# Side-chain substitutions in a minibinder against a DUF1823 protein

The target was a DUF1823 domain-containing protein from Cyanobacteriota, and the binder was a helical minibinder of 91 residues. Every structure and every verdict on binding here came from computation, not measurement.

Target sequence: MGITITDELLWAILKDELSDAEANALVWQALGYVWDEAQSCWKTDLVAPEWRQDYPEPPDFIASRPATVKLTRSIPAPYKQLLKEELGFAGYSINELVPRKTRRATMTNWLLAYRRSQQD

Starting design: DEEEKKELKKVEKKVKKLLKKLVKDKKLSPEEVVEEIIEIIKEVSKKSAEYIVTVIKKFYEEYAGDKDMYELYDLLEFFTGGPPPFYLLFV

Computed backbone of the complex, before any changes:
């Protein structure tokens, strides 16, 4: 699956320049979810068994805390701080710390970890 | 001060309850606990926020080796941009 995850795209998520729907779609695509227009359903052939078992349809990672928790836990331990280490993300001020922003930051770090894994 | 002392006790009780649900009961995820701790920090004095850090640190030391406790620390560092305990002082 050949999505291109640029630093510009990742910062667009962090800066709220990408919508929730657009951010979700990137993670869905990276996980392997494909919308089948002809059958009006999600194809999960490329999705890992542990994801398709819990989510036969892709979840809203911003609205669903259980989905965000699973996503967070799927980030490999060496990559937990990758946004800070590679992009210089300095975290949020206390007034900015709301679930929508923190879940979008998790999705951003997950996407960066995904990009890193594609480069191996 | 009596009002300040009451707030510290309330805060300690709330935070300990969350941390016990994380490490003892395994009923809350680290993500859920982080979100709750952040909400508490937003509503209390800076002194009480600093005290929350000491309560979390005590649990971290008491439950050394607990994966969920380590993950809680990682998330707090990730969202606030600093290693414990300093990031809770920059509000």
């Amino acid at each position: 699956m050949g999505i291109t995850i640029t630093d510009e795209l990742l910062w667009a998520i962090l800066k709220d320049e990408l919508s929730d729907a657009e951010a979700n779609a990137l993670v869905w695509q990276a996980l392997g979810y494909v919308w089948d227009e002809a059958q009006s359903c999600w194809k999960t052939d490329l999705v890992a068994p542990e994801w398709r078992q819990d989510y036969p349809e892709p979840p809203d990672f911003i609205a669903s805390r259980p989905a965000t928790v699973k996503l967070t836990r799927s980030i490999p331990a060496p990559y937990k701080q990758l946004l800070k280490e590679e992009l210089g993300f300095a975290g949020y001020s206390i007034n900015e710390l709301v679930p929508r922003k923190t879940r979008r930051a998790t999705m951003t770090n997950w996407l960066l970890a995904y990009r890193r894994s594609q480069q191996d | 001060d009596e009002e300040e002392k009451k707030e510290l006790k309330k805060v300690e009780k709330k935070v300990k309850k969350l941390l016990k649900k994380l490490v003892k009961d395994k009923k809350l995820s680290p993500e859920e606990v982080v979100e709750e701790i952040i909400e508490i920090i937003k509503e209390v004095s800076k002194k009480s926020a600093e005290y929350i850090v000491t309560v979390i640190k005590k649990f971290y030391e008491e439950y050394a080796g607990d994966k969920d406790m380590y993950e809680l620390y990682d998330l707090l560092e990730f969202f606030t941009g600093g290693p414990p305990p300093f990031y809770l002082l920059f509000v």

The starting design rested on the target mainly through helices 2 and 4. On helix 2, E32 and E35 formed salt bridges with target R65, and E35 also reached target R103. Further along, binder I38, I41 and K42 covered the target's hydrophobic I94 and L97. On helix 4, acidic side chains paired with target R73 and K84, while binder F78 lay among target L83, F89, A105 and N109. Binder F79 touched target T102 and shared a backbone hydrogen bond with target Y92.

1. With S48A swapped in, the design ended up a stronger predicted binder than the start and became the current lead. Neither side chain at this helix 3 position held a steady target contact, but binder L88 gained packing against target Y92 and a backbone hydrogen bond with target I94. Alanine favors helices more than serine does, so the benefit may have been indirect.

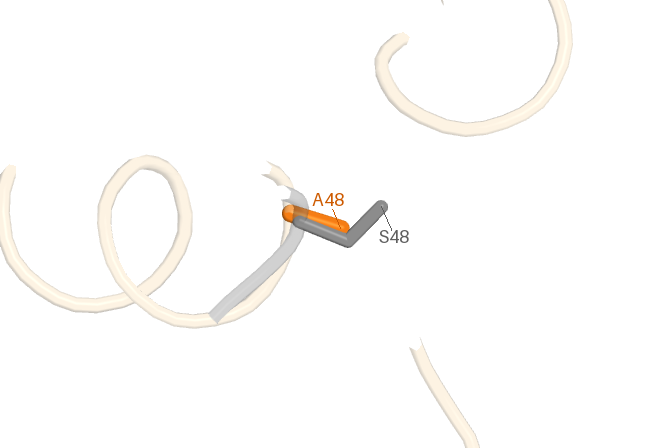
S48A, with the old side chain gray and the new one orange; target residues, blue in close-ups, are too distant to appear. In every panel, a dashed line is a polar contact in that particular model; the text follows the consensus of the predictions, so the two can differ.

2. Where D74Q and F78L were made together, predicted affinity climbed sharply, and both were carried forward. On helix 4, Q74 kept the backbone hydrogen bond to target Q81, added another through its side chain and leaned on target K80. The smaller L78 stayed against target L83 and N109 but let go of F89 and A105. Better hydrogen bonding or an easier fit could explain the gain; the trial did not separate them.

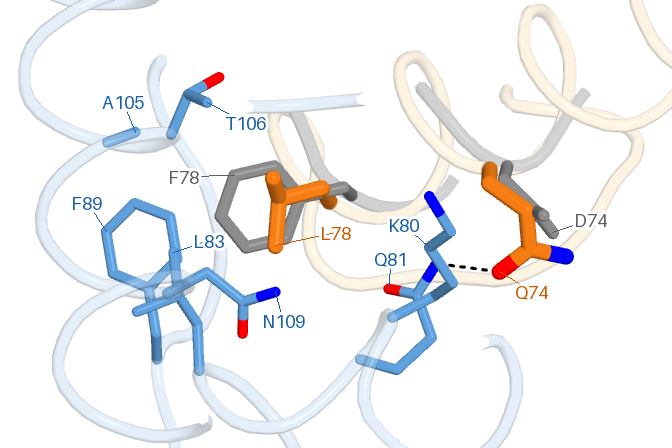
F78L and D74Q beside target K80, Q81, L83, F89, A105 and N109.

3. The model's result for T80I was impaired binding, so the current lead stayed. The loop threonine had only grazed target A90, G91 and Y92, whereas isoleucine reached target I94 and made a backbone hydrogen bond to target K84. Among other rearrangements, binder E77 lost its salt bridge to that lysine and binder L78 its backbone bond to target Q81, which may have outweighed the gains.

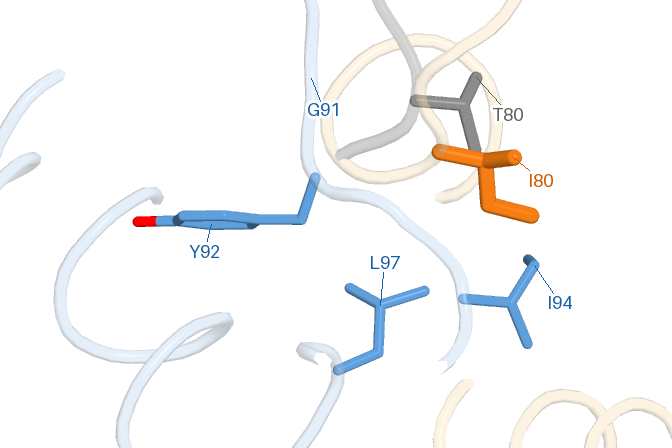
T80I beside target G91, Y92, I94 and L97.

4. The variant carrying L78Y and L89F was compared with the current lead, and its predicted binding was judged far worse. It could not be placed reliably on the target. Binder L78 had fitted against target L83 and N109, while binder L89 had only brushed target I94 and L97. Added aromatic bulk may have crowded the interface, but neither substitution could be blamed alone.

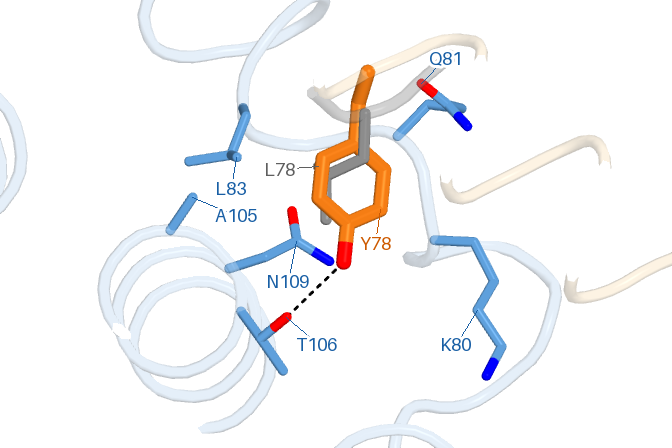
L78Y with target K80, Q81, L83 and N109.

5. Following T80I and L88P, the modelled complex was more stable, and this variant became the current lead. The binder shifted, bringing I80 against both target I94 and L97, and binder E31 into a salt bridge with target R73. Position 88 had no steady contact before or after. Since T80I alone had hurt, proline made the difference in this pairing, perhaps by stiffening the loop.

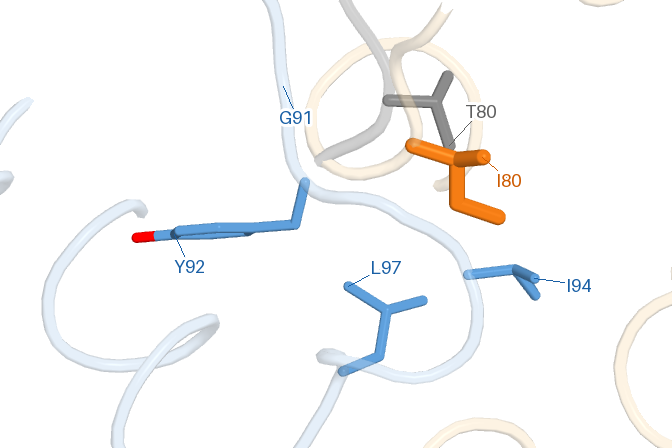
T80I among target G91, Y92, I94 and L97.

6. Swapping in E35D and L78N left a much weaker predicted binder. D35 still paired with target R103 and added a salt bridge to target R65. N78 stayed against target Q81 and L83 and gained hydrogen bonds to target N109 and the backbone of K80 and K84. These contacts did not explain the loss, although burying a polar amide in place of leucine can cost more than its hydrogen bonds repay.

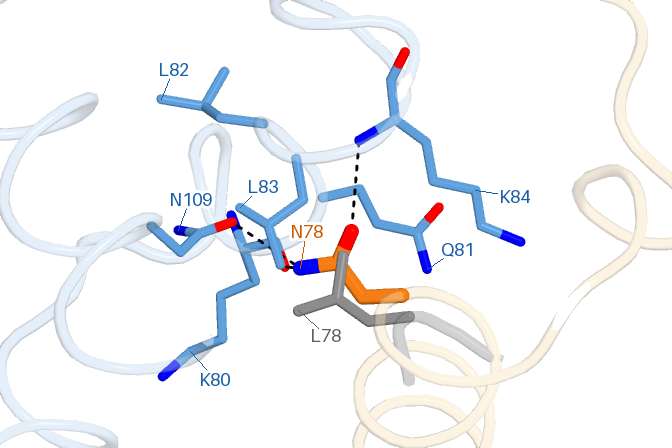
L78N beside target K80, Q81, L83, K84 and N109.

7. Where E35K was made, predicted affinity fell steeply, and no trustworthy bound arrangement emerged. The helix 2 glutamate had lain against target R65 and formed a salt bridge with target R103. A positive lysine near those arginines was probably repelled.

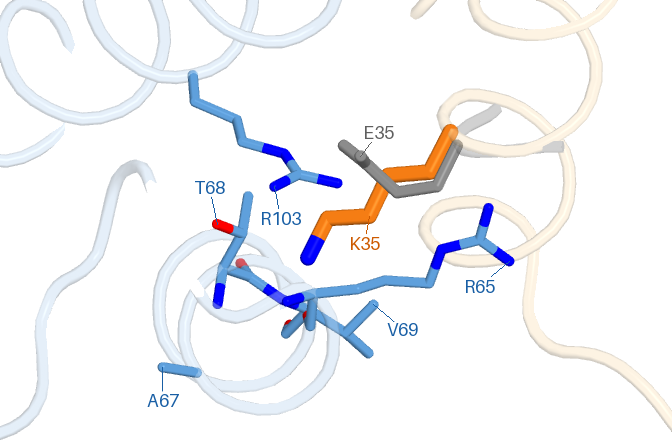
E35K laid onto the earlier design's pose, near target R65, T68, V69 and R103.

8. For F79Y with I80V, the model returned impaired binding. Y79 kept the phenylalanine's contacts and added hydrogen bonds to target T106 and the backbone of T102. The shorter V80 held target I94 but lost L97, and the binder shifted. Reduced hydrophobic coverage or the cost of burying a hydroxyl may have been responsible.

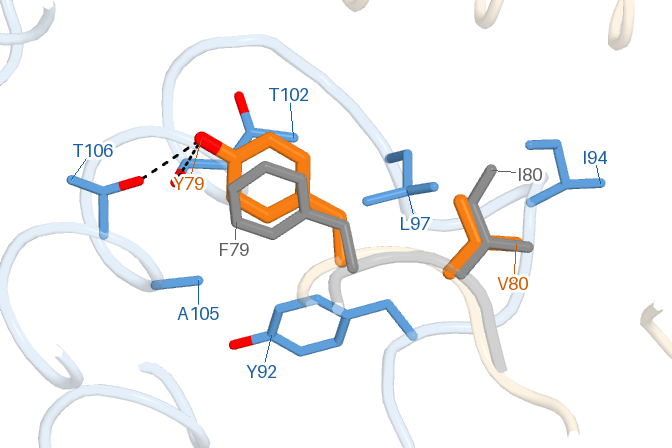
F79Y and I80V with target Y92, I94, L97, T102, A105 and T106.

9. The variant with I38L and K42L was set against the current lead, and its computed binding was worse. On helix 2, I38 had touched target L97, V98, P99 and T102; leucine kept only L97 and T102. L42 retained the lysine's contact with target V98 and added P99, while binder I80 lost target I94. Isoleucine's shape may have suited position 38 better, though that substitution was not tested alone.

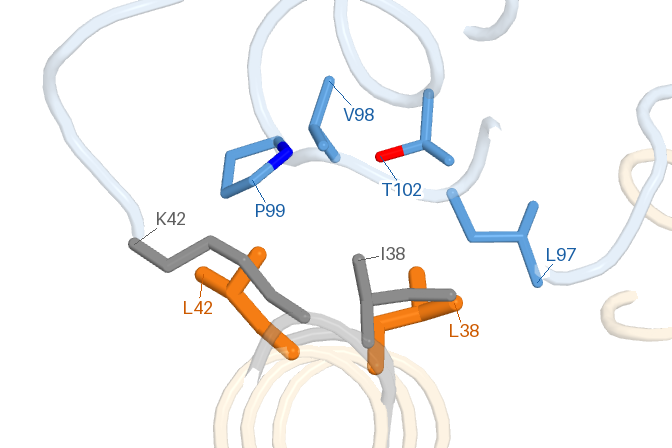
I38L and K42L beside target L97, V98, P99 and T102.

10. Following S29E and E77A, the predicted complex was less stable. Loop residue S29 had hydrogen-bonded to target R73; glutamate made a salt bridge there and touched target V69. A77 kept the backbone bond to target K84. Meanwhile binder E31 and E32 lost their packing on target R73 and V69 respectively, suggesting that the new charge pair came at its neighbors' expense.

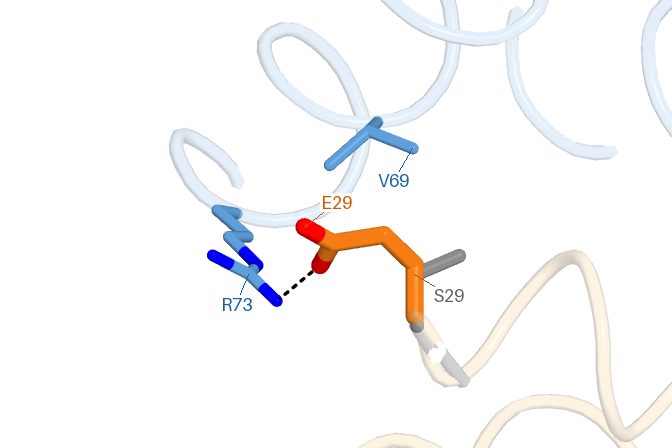
S29E near target V69 and R73, with the old binder laid onto the new pose.

11. With S29E swapped in alone, the design ended up a far weaker predicted binder. E29 again replaced the serine's hydrogen bond with a salt bridge to target R73, but the binder shifted and its E31 lost contact with target T72 and R73. The glutamates may have competed for one arginine. E77A had apparently softened the damage in the previous trial.

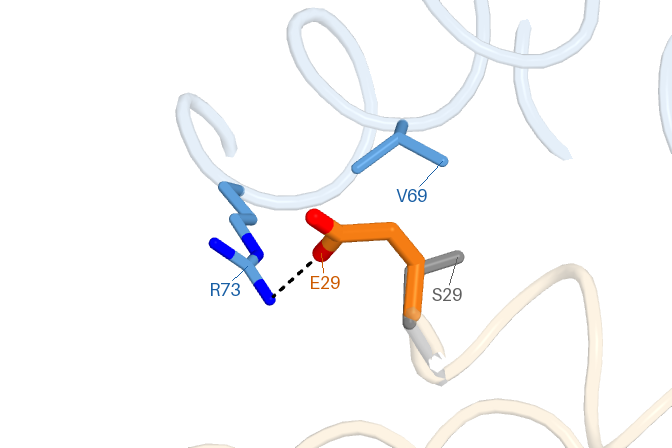
S29E with target V69 and R73, the old binder overlaid on the new pose.

12. Where E77Q was made, predicted affinity was essentially preserved, and the current lead was retained. Both residues bonded to target K84 through the binder's backbone, which probably explained why the charge was dispensable by this stage.

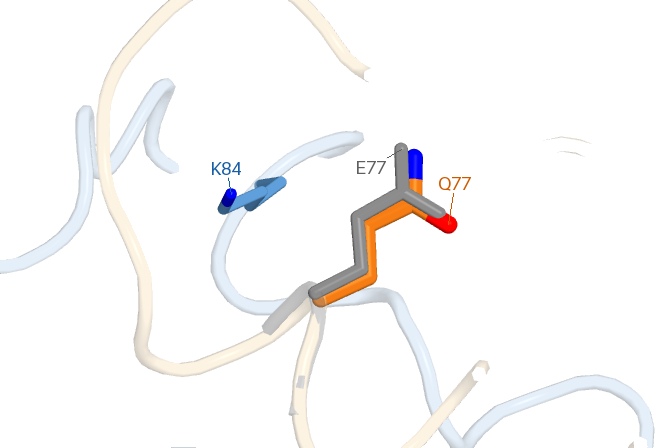
E77Q beside target K84.

13. The model's verdict on E39T with K46P was severely impaired binding. E39 had skimmed target R65 and P99, and K46 had rested on target N95; neither replacement held a steady contact. Proline may have distorted helix 3, and threonine removed a negative charge near an arginine, but their separate effects were unknown.

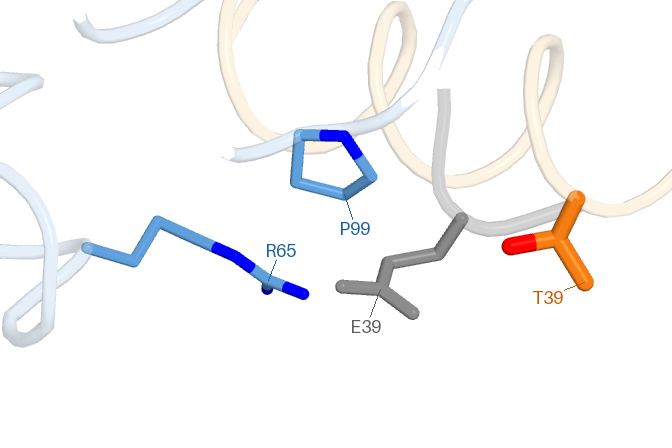
E39T near target R65 and P99.

14. Following K42S, the modelled complex was more stable, and the variant became the current lead. Serine touched target V98 as lysine had, while binder E39, about a helical turn away, gained a salt bridge with target R65. Removing the nearby positive charge may have freed that glutamate. Leucine had also removed it, without a net gain, but was bulkier and came with I38L.

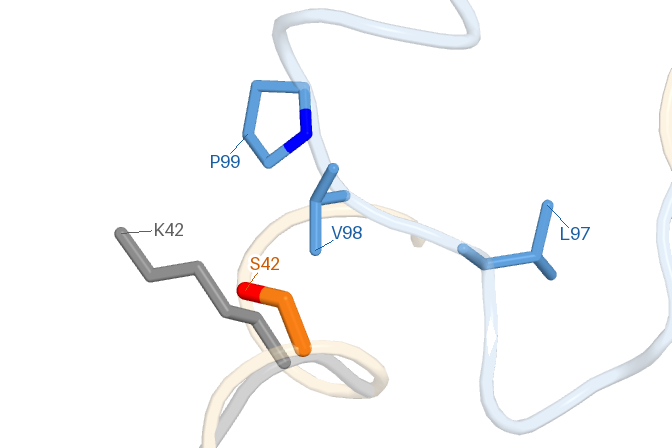
K42S beside target L97, V98 and P99.

15. With E3A swapped in, the design was predicted to bind much like the current lead, which stayed. Neither residue at this helix 1 position engaged the target steadily. Elsewhere, binder S29 gained a hydrogen bond to target R73 and binder L75 lost contact with target T72, with no clear net effect.

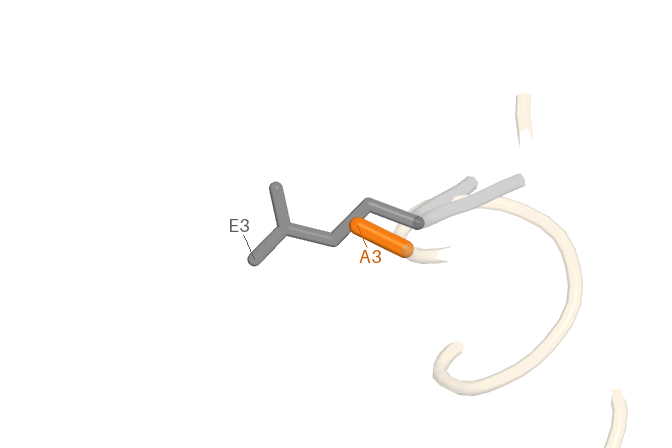
E3A, with no target residue near enough to draw.

16. Where A49S was made, computed affinity held about level, and the substitution was not kept. The helix 3 alanine had only grazed target I94, and serine just brushed target I94 and N95, probably too lightly for its hydroxyl to matter.

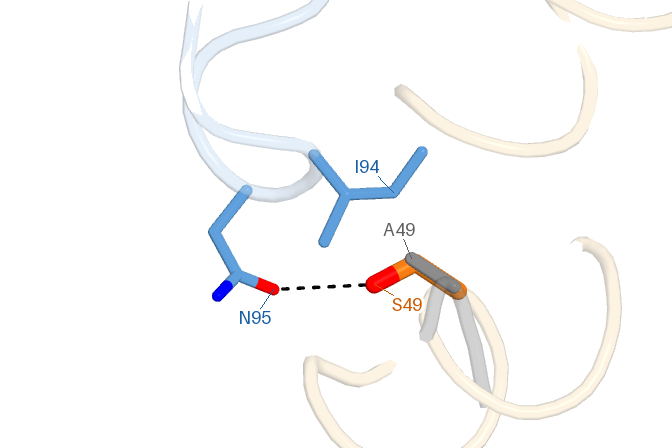
A49S near target I94 and N95.

17. For K24I, the model reported essentially unaltered binding, so the current lead stood. Neither lysine nor isoleucine made a lasting target contact from helix 1, and the added hydrophobic surface apparently had no partner there.

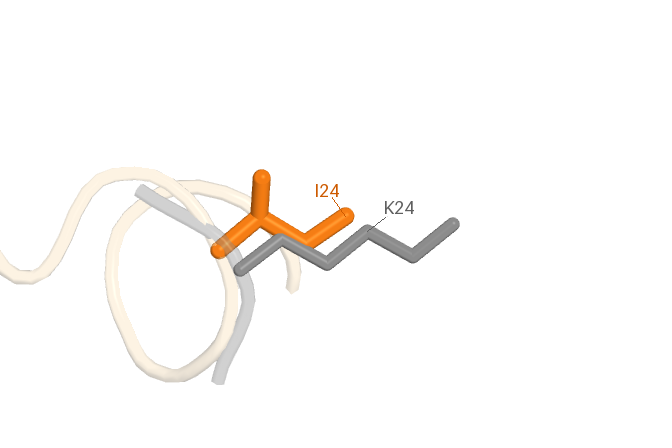
K24I, with no target residue within drawing distance.

18. The variant with L78M and G82W was weighed against the current lead, and its predicted binding was judged equivalent, so neither was kept. M78 traded leucine's contacts with target Q81 and L83 for target N109. In the loop, G82 had skimmed target A90, whereas tryptophan found no steady partner, and binder G81 lost its backbone bond with target Y92. Flexible, nonpolar methionine seemed tolerable, though opposing effects could have cancelled.

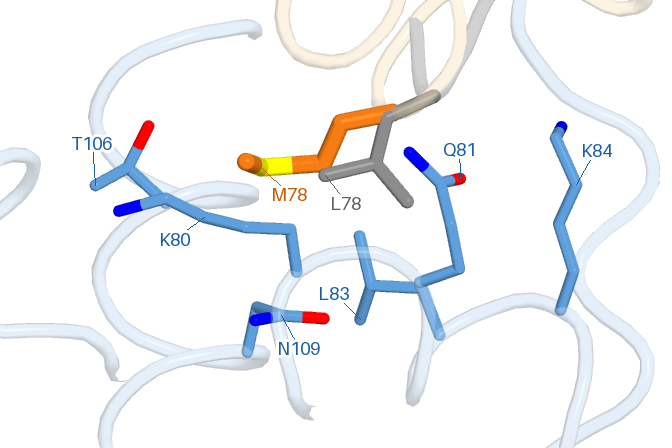
L78M among target K80, Q81, L83, K84 and N109.

19. Following Q74M, the predicted complex was about equally stable, and the current lead remained. Methionine kept glutamine's backbone hydrogen bond to target Q81 and also lay against that residue, while binder L75 and I80 lost contacts with target T72 and I94 respectively. The side-chain amide therefore appeared unnecessary in this design.

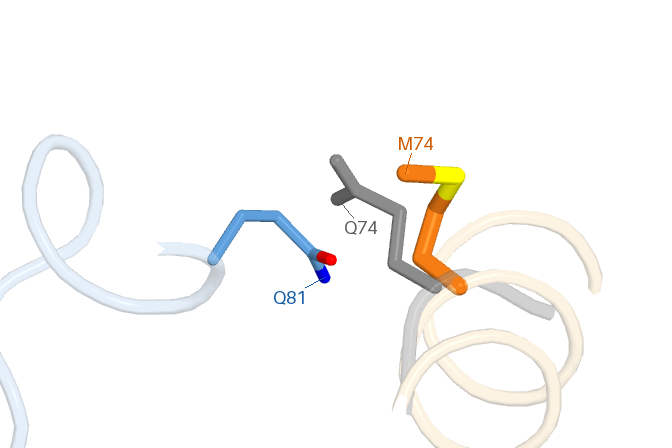
Q74M beside target Q81.

The best design overall came from trial 14 and carried K42S, S48A, D74Q, F78L, T80I and L88P. It was predicted to bind far better than the start, with a confidently modelled interface.

Final design: DEEEKKELKKVEKKVKKLLKKLVKDKKLSPEEVVEEIIEIISEVSKKAAEYIVTVIKKFYEEYAGDKDMYELYQLLELFIGGPPPFYPLFV

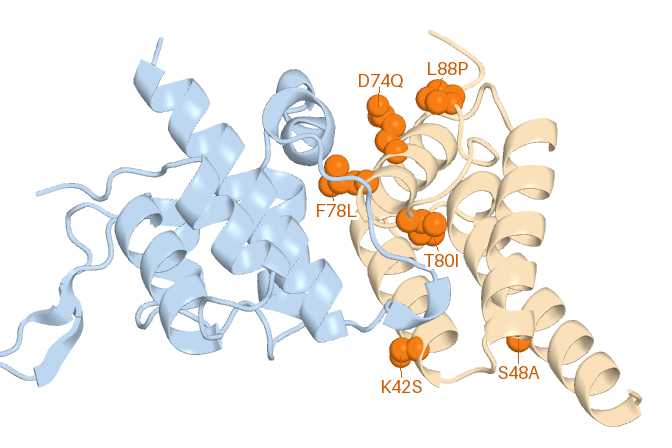
The whole final complex, with the target pale blue, the binder pale orange and the side chains that differ from the start as orange spheres.

Against this target, the predictions favored a helix 2 that was acidic along one stretch and hydrophobic beside it. Binder E35, E36 and E39 paired with target R103 or R65, while binder E31 and E32 lay against target V69. Isoleucines at binder positions 38 and 41, joined by I80 when P88 accompanied it, covered the target patch of I94, L97, V98 and P99. Small residues were preferred at binder positions 42 and 48. On helix 4, the predictions favored a nonpolar, nonaromatic residue at 78 and retaining phenylalanine at 79. Binder F79 and G81 made backbone bonds with target Y92, and binder positions 74 and 77, which also bonded through their backbones, tolerated other side chains.

The predictions argued most directly against lysine at binder position 35 and glutamate at 29. With less certainty, because the substitutions came in pairs, they also disfavored tyrosine or asparagine at 78, leucine at 38, valine at 80, threonine at 39 and proline at 46. An added hydrogen bond or salt bridge was no guarantee of better predicted binding, especially when existing packing was lost.